Design review of a minibinder against Sphingomonas RelE

The target was the addiction module toxin RelE from an unclassified Sphingomonas.

Target sequence: MPGLIWTASALRDLADLDTYLIEQDAGSSAVRILDSVSAAAGRLCEYPGIGRSLGENVRVWRVFGTPYVLLYTIEQEEVAIVRVLHERRNWRDDGFSRA

Starting binder sequence: MKKILEISKMSEENVRKLEEELEELAKDKSKSKEELIEELIKIVKKYASDGSDKIIFSLNDDGEIVARSGFFEGKIILYLFRFLKSLEKQ

Predicted complex (target, then binder):
């Protein structure tokens, strides 16, 4: 079974997310969001290719039932979570371009 | 990459107890970083089950904390990351 790596930036994103949610809502939403993040991570471990490719080996997977996404790579048969971002954040370099 | 800590699965009740003990341990300014890590390991062993699936915290080549997980529990990852990060400020 492929393993899952939480990079330093992903761990910082988790800590920042928890702090933000506690400041907004006494912490109960933070627990629910963390449970959802855990389920999404487990899904990626089972099906590493399930997320949409953004190019440059980066993929994105939505954390179901939350406004958060996981940015990840697949390296040496392991999933590496690079970021945990709010969907309204511009997680692409320049946002949507006209094409 | 240098291993810091391994954590096996815990019940929800034990995750709550872990959080409480880590909060108290983080307030103890009488301990060195090494002593705090030793106490952390004791607390984790007290609450963790005997299992092969682990979360492993390590330092990468840049000295940053990373985790590899064989099971997925966001609260465990978060609580331990925050504790380990707090030691960097000491």
């Amino acid at each position: 079974m492929p393993g899952l790596i939480w990079t330093a930036s992903a761990l910082r994103d988790l800590a920042d997310l928890d702090t933000y949610l506690i400041e907004q809502d006494a912490g109960s939403s933070a627990v629910r969001i963390l449970d959802s993040v855990s389920a999404a991570a487990g899904r990626l471990c089972e099906y590493p290719g399930i997320g949409r490719s953004l190019g440059e080996n980066v993929r994105v997977w939505r954390v179901f039932g939350t406004p958060y996404v996981l940015l990840y790579t697949i390296e040496q048969e392991e999933v590496a979570i690079v970021r945990v971002l709010h969907e309204r954040r511009n997680w692409r370099d320049d946002g949507f371009s006209r094409a | 990459m240098k291993k810091i800590l391994e954590i096996s699965k815990m019940s929800e009740e034990n995750v709550r107890k872990l959080e409480e003990e880590l909060e108290e341990l983080a307030k103890d300014k009488s301990k060195s970083k090494e002593e705090l890590i030793e106490e952390l390991i004791k607390i984790v062993k007290k609450y963790a089950s005997d299992g092969s699936d682990k979360i492993i915290f390590s330092l990468n080549d840049d000295g940053e904390i990373v985790a590899r997980s064989g099971f997925f529990e966001g609260k465990i990852i978060l609580y331990l990351f925050r504790f380990l990060k707090s030691l960097e400020k000491q």

All structures and binding effects described here came from computation, not from experiment.

The first design made the mutation K75→R in the binder's third helix, where lysine lay against target V31 and L34. It was predicted to be advantageous and became the working design. Arginine kept only the L34 contact, so the contacts did not explain the gain.

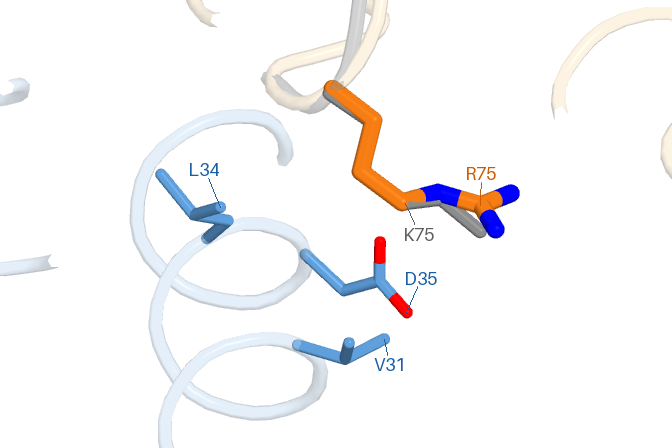
K75→R, with the old side chain in gray, the new one in orange and target V31, L34 and D35 in blue. Throughout, dashed lines are the polar contacts of just the one model drawn; the discussion ignores those that don't recur across predictions.

F72→Y added a hydroxyl to a binder loop residue nestled among target L4, S38, A41, G42 and C45. The result was a predicted loss, and F72 stayed. Tyrosine no longer met S38 or A41, suggesting that this small, mostly nonpolar patch could not seat the more polar ring as well.

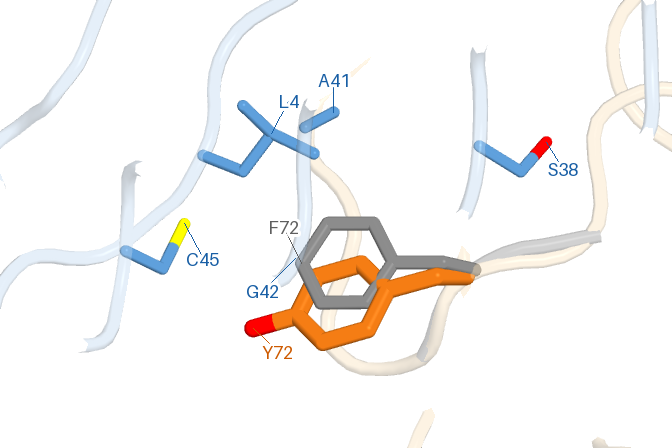
F72→Y beside target L4, S38, A41, G42 and C45.

L40→G removed a side chain from the binder's second helix that had no lasting contact with the target. It was predicted to be tolerated but was not kept. Glycine made no contact either, which probably explained the indifference.

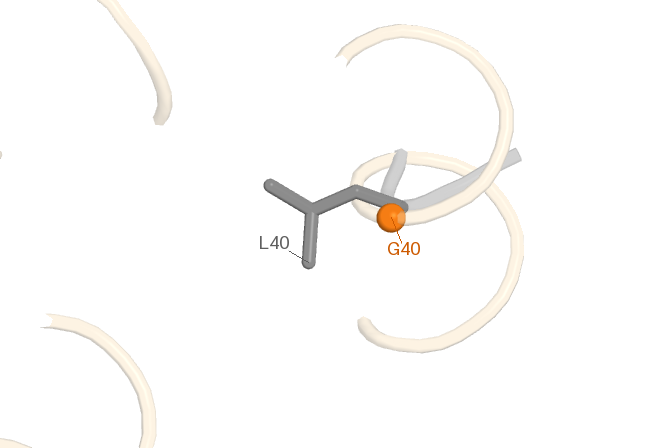
L40→G, with no target residue near enough to show.

In E73→T/G74→Q, the binder's glutamate had sat near the similarly charged target D35, and the glycine backbone had hydrogen-bonded to target S38. The pair was computed to be strongly unfavorable and was dropped. T73 made no steady contact, while Q74 reached target L4, W6 and S38, bonding to the last. Binder A67 and S69 lost side-chain interactions with W6, so glutamine may have crowded the neighboring strand.

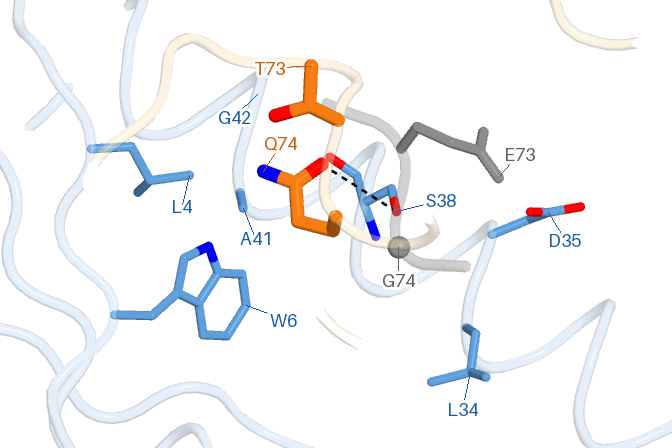
E73→T/G74→Q near target L4, W6, D35 and S38.

I77→Q/L78→P replaced third-helix residues that covered target W6 (I77) and A15, D18 and L34 (L78). A large predicted loss ruled it out. The binder could not be placed reliably, leaving no new contacts to interpret. Proline may have disrupted the helix, and glutamine may have been a poor cover for tryptophan.

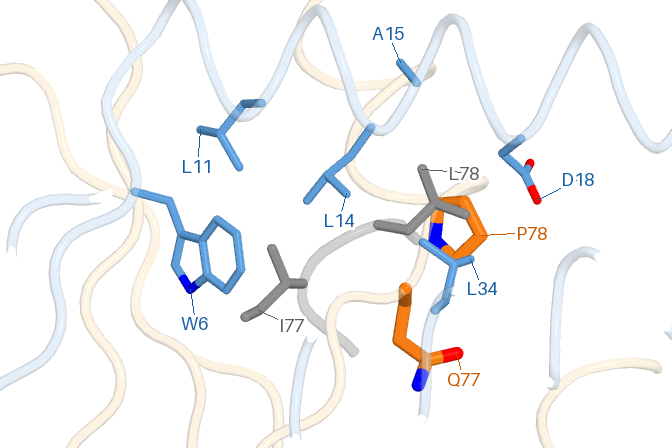
I77→Q/L78→P with target W6, A15, D18 and L34.

Next came E64→W/R75→H. Binder E64 had touched target A8 and formed a salt bridge with R12, while R75 had rested on target L34. The design was predicted to be severely damaging and was set aside. H75 touched target V31 and L34 and hydrogen-bonded to D35 and the V31 backbone. W64 kept A8 but lost the salt bridge, plausibly the greater cost.

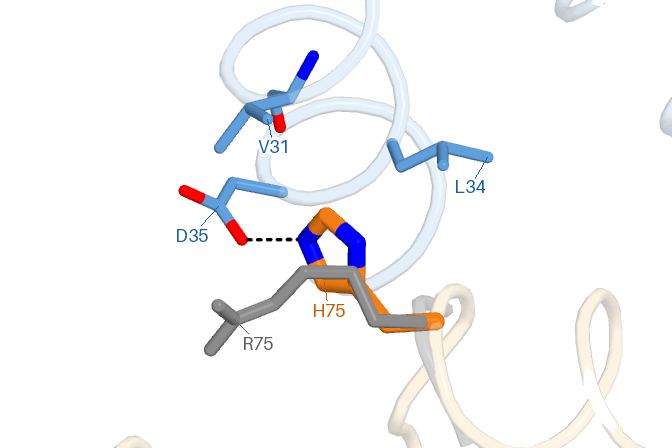
R75→H beside target V31, L34 and D35.

E64→Q/F72→Y/E73→S/G74→Q altered the binder residues facing target R12, the patch around C45, D35 and S38, respectively. It brought a large predicted loss and was discarded. Q64 formed no salt bridge, Y72 again left target S38 and A41, and S73 only grazed S38. Q74 lodged among target W6, L34, V37 and S38, while binder S69 lost its hydrogen bond to W6. Several of these changes could have contributed.

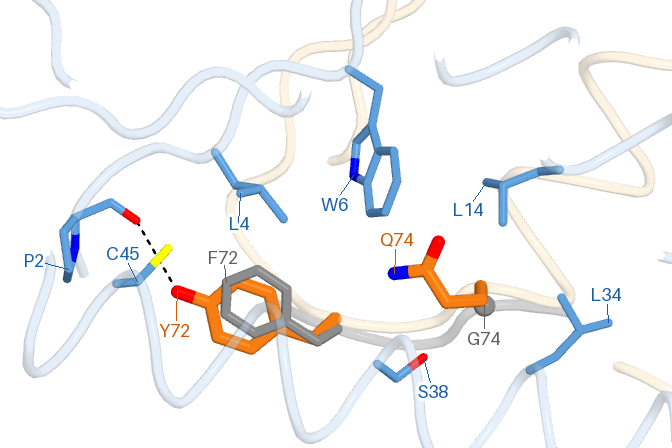
F72→Y/G74→Q among target L4, W6, L34, S38 and C45.

R68→Y/G74→V changed a strand arginine that touched target I5 and paired with target E78, along with the glycine bonded to target S38. This was computed to be favorable and became the working design. Y68 lay against target G3 and I5. V74 kept the backbone bond and nestled among target W6, L14, V37 and S38, and binder A67 gained target L11. Valine probably filled a hydrophobic hollow that glycine had left empty, although neither mutation was tested alone.

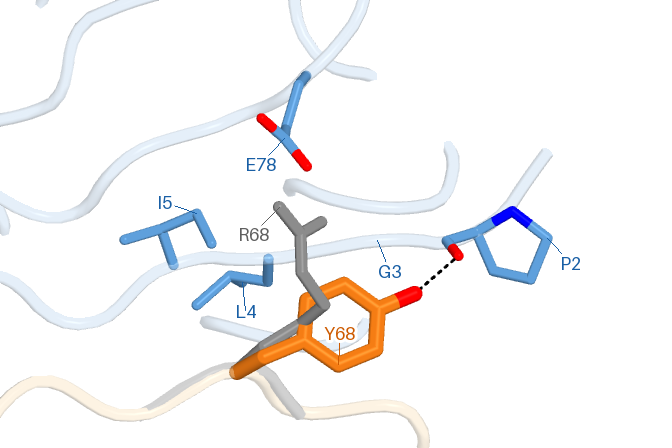
R68→Y near target G3, I5 and E78.

E64→T exchanged only the strand glutamate that met target A8 and R12. The predicted loss was large, so E64 remained. Threonine merely brushed target W6 and A8, and binder V66 came away from target T7 and A8. As with tryptophan and glutamine here, the salt bridge vanished, suggesting that the negative charge anchored this end of the strand.

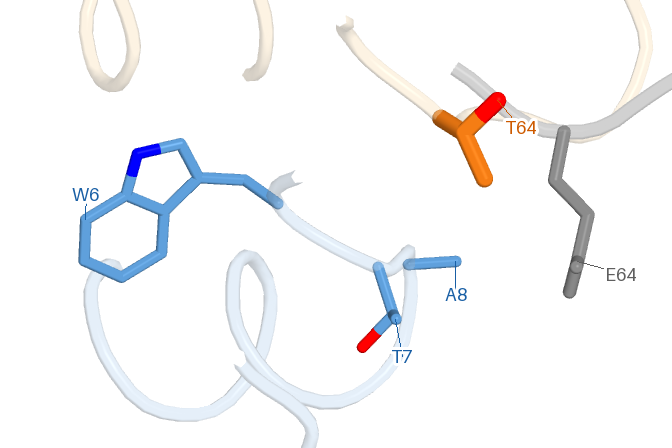
E64→T near target W6, T7 and A8, with the old binder overlaid on the new pose.

E19→R/E73→D/L78→V/R82→K followed. Binder E19 had no steady partner, E73 was near target D35, L78 touched target A15, D18 and L34, and R82 paired with D18. The combination was predicted to be advantageous and was carried forward whole. V78 met target L14, D18 and L34, while K82 kept the salt bridge, touched target A15 and hydrogen-bonded to T19. R19 skimmed target I22 and V31, and D73 stayed near D35, which binder R75 now touched. A closer fit of the third helix seemed likely, but no single mutation could be credited.

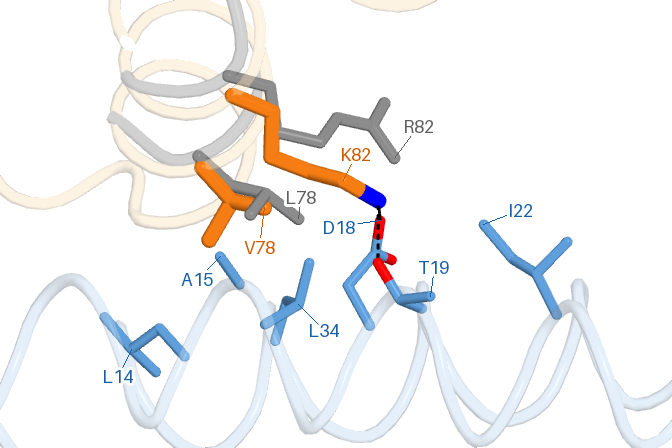
L78→V/R82→K facing target L14, A15, D18, T19 and L34.

I65→V/V74→I shortened a strand residue in light contact with target A8 and L11 and enlarged the valine among target W6, L14, V37 and S38. It was computed to be highly unfavorable and was not adopted. V65 kept the same faint contacts, whereas I74 traded target V37 for L34 and binder R75 lost its packing against target D35. The hollow may have been too tight for isoleucine, though a cost at binder position 65 remained possible.

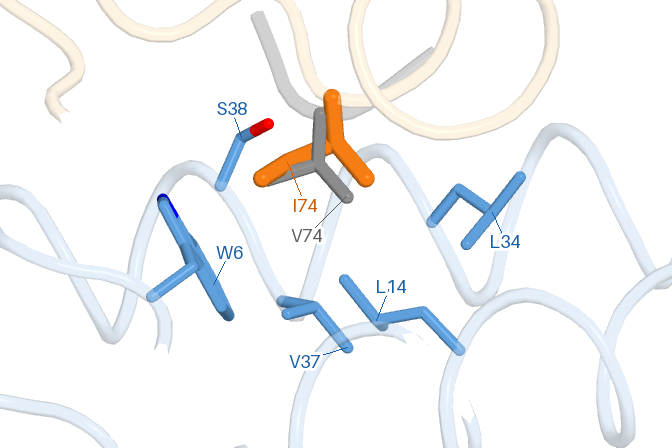
V74→I among target W6, L14, L34, V37 and S38.

S8→G/V74→P/V78→L/F81→Y involved a loop serine with no steady contact, the valine in the hollow, the valine on target L14, D18 and L34, and a phenylalanine on target L11, R12 and A15. A large predicted loss left the working design unchanged. P74 lost target W6, L14 and V37, and L78 touched only target A15 and D18. Y81 kept the old ring's partners, and G8 had none. Thinner hydrophobic packing was a likely cause.

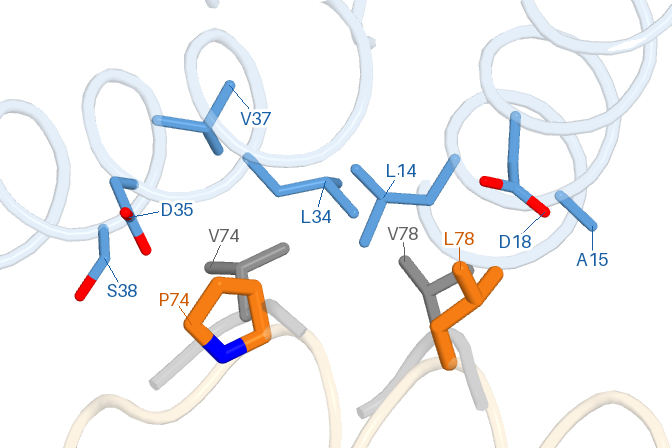
V74→P/V78→L near target L14, A15, D18, L34 and S38.

In R19→K/V66→Y/A67→E/Y79→F, binder R19 and Y79 had made glancing contacts around target V31. V66 had covered target T7 and A8, and A67 had touched target W6 and L11 while pairing with the W6 backbone. The design was predicted to be very damaging and was rejected. The binder shifted: Y66 and Y68 paired with the backbones of target A8 and W6, E67 met target I5, and the E64 salt bridge broke. K19 and F79 had no steady contacts. The strand may have slipped to avoid burying the new charge.

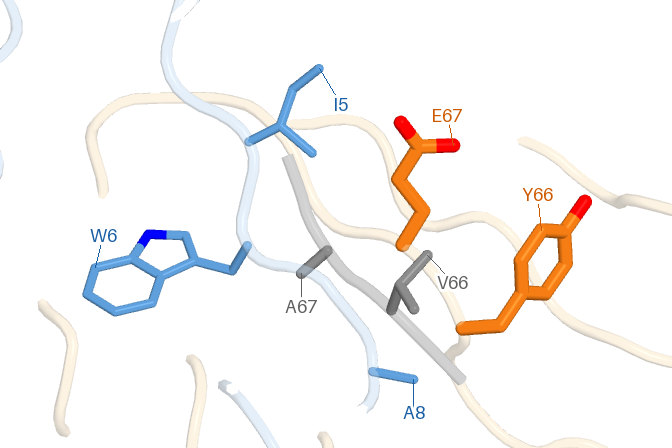
V66→Y/A67→E near target I5, W6 and A8, with the old binder overlaid on the new pose.

I77→M/Y79→W changed the isoleucine on target W6 and the tyrosine that skimmed target V31 and L34. It was computed to be roughly neutral, and the working design stood. M77 touched target W6 and L11, while W79 only grazed target D18 and V31. These positions apparently had room for other largely nonpolar side chains.

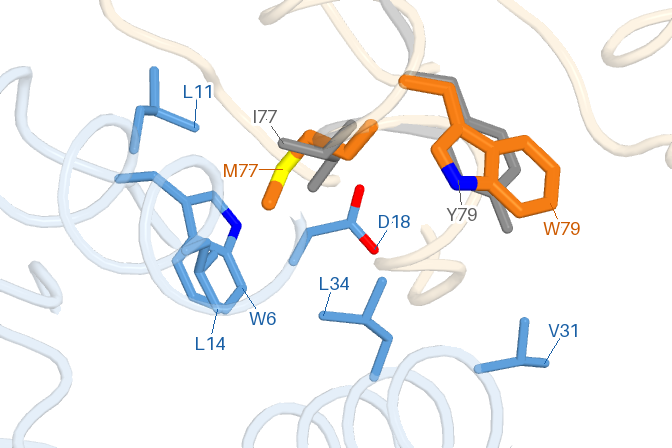
I77→M/Y79→W beside target W6, L11, D18 and V31.

Y68→V replaced the strand tyrosine lying over target G3. This gave a large predicted loss, and Y68 was retained. V68 paired with the backbone of target W6 and touched L11, while binder V66 and G70 paired with target A8 and L4. The strand had apparently slid by a residue, costing binder E64 its salt bridge, so the larger side chain may have helped hold the register.

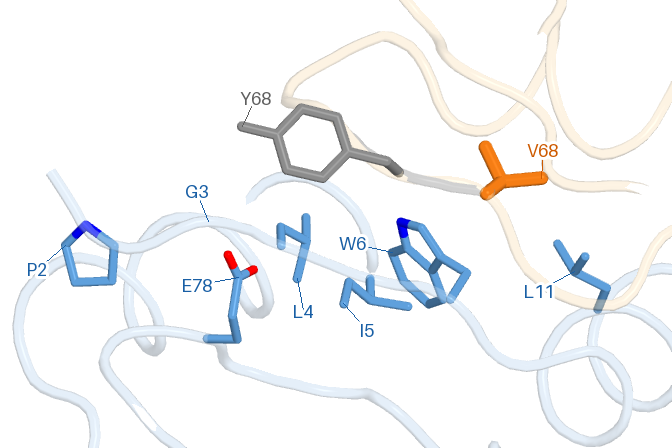
Y68→V near target G3, I5, W6 and L11.

V78→I/F81→Q altered the helix residues covering target L14, D18 and L34 (V78) and L11, R12 and A15 (F81). It was computed to be strongly unfavorable and went no further. No dependable bound arrangement emerged. Losing the aromatic ring was a plausible cause, but its effect could not be separated from that of isoleucine.

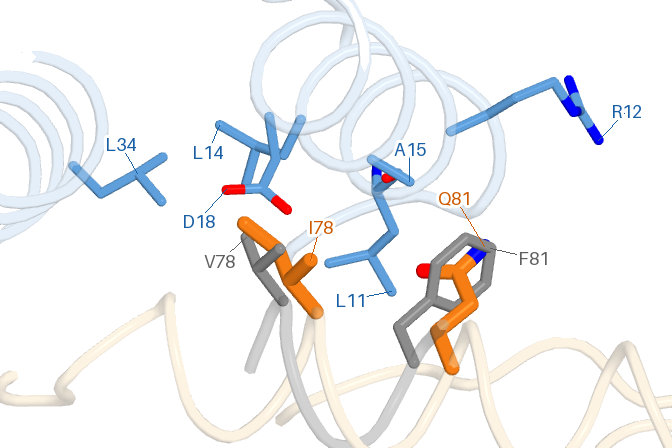
V78→I/F81→Q with target L11, R12, L14, A15, D18 and L34.

F81→E put an acid in place of the ring on target L11, R12 and A15. It was predicted to be severely damaging, so F81 stayed. Glutamate kept only L11 and formed no salt bridge with R12, and binder A67 lost its backbone bond to target W6. The site seemed to need a broad nonpolar surface more than a complementary charge.

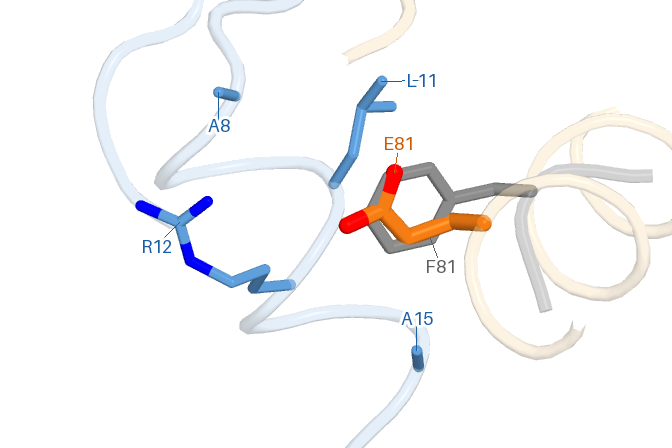
F81→E beside target A8, L11, R12 and A15.

V66→L/V78→Y enlarged the strand valine on target T7 and A8 and the helix valine on target L14, D18 and L34. The predicted loss was large, and both valines remained. The binder's placement was too uncertain to assign contacts. Tyrosine may have been too bulky to fit between the helices, although L66 could also have contributed.

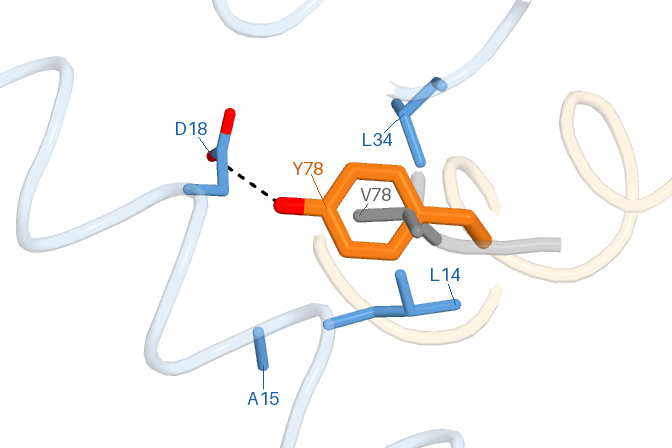
V78→Y with target L14, A15, D18 and L34.

A67→L enlarged the alanine that paired with the backbone of target W6 and sat against W6 and L11. It was computed to be highly unfavorable and was not kept. Leucine made only faint contact with target I5 and W6, the backbone bond disappeared, and binder E64 and V66 left target A8. As with glutamate here, there was probably too little room.

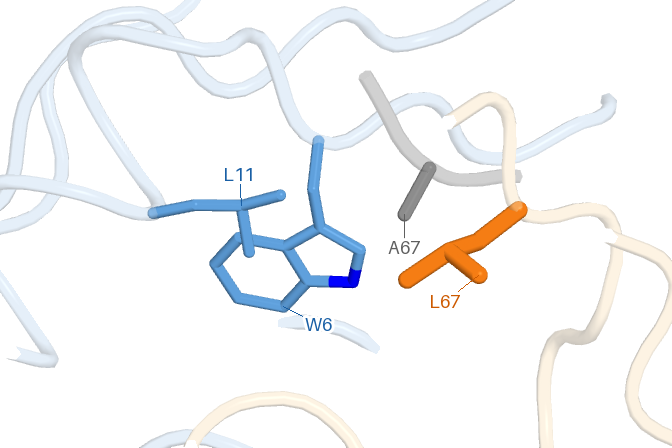
A67→L beside target W6 and L11.

The best design overall carried E19→R/R68→Y/E73→D/G74→V/K75→R/L78→V/R82→K. It showed a large predicted gain over the start, with a confidently modelled interface.

Final binder sequence: MKKILEISKMSEENVRKLREELEELAKDKSKSKEELIEELIKIVKKYASDGSDKIIFSLNDDGEIVAYSGFFDVRIIVYLFKFLKSLEKQ

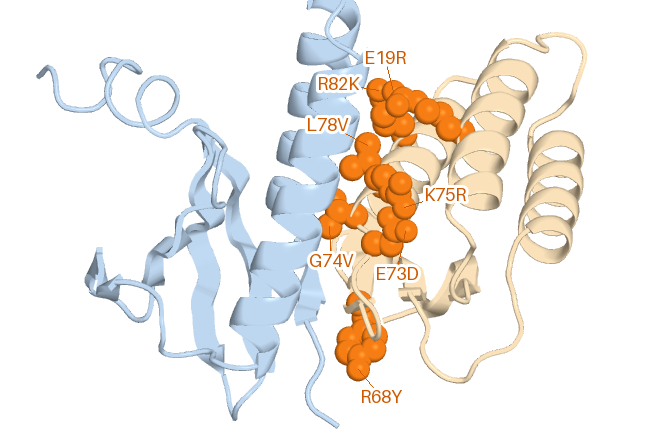
The final complex, with the target in pale blue, the binder in pale orange and side chains that differ from the start as orange spheres.

The predictions favored a binder strand paired with the target's first strand, with binder A67 and S69 bonded to the backbones of target W6 and L4. That strand fared best with glutamate at 64 for target R12, valine at 66 over target T7 and A8, a very small side chain at 67 and tyrosine rather than valine at 68.

Beside it, they favored closely fitted hydrophobic residues on the binder: phenylalanine at 72 against target L4 and C45, valine at 74 in the hollow by target W6 and V37, isoleucine or methionine at 77, a compact aliphatic residue at 78 and phenylalanine at 81 over target L11 and A15. Basic residues at binder 75 and 82 complemented target D35 and D18. The predictions argued against removing the charge at 64, enlarging 67, adding a hydroxyl at 72 or placing an acid at 81. Less certainly, because those mutations came in combinations, they also disfavored proline in the third helix, side chains larger than valine at 74 and an aromatic ring at 78.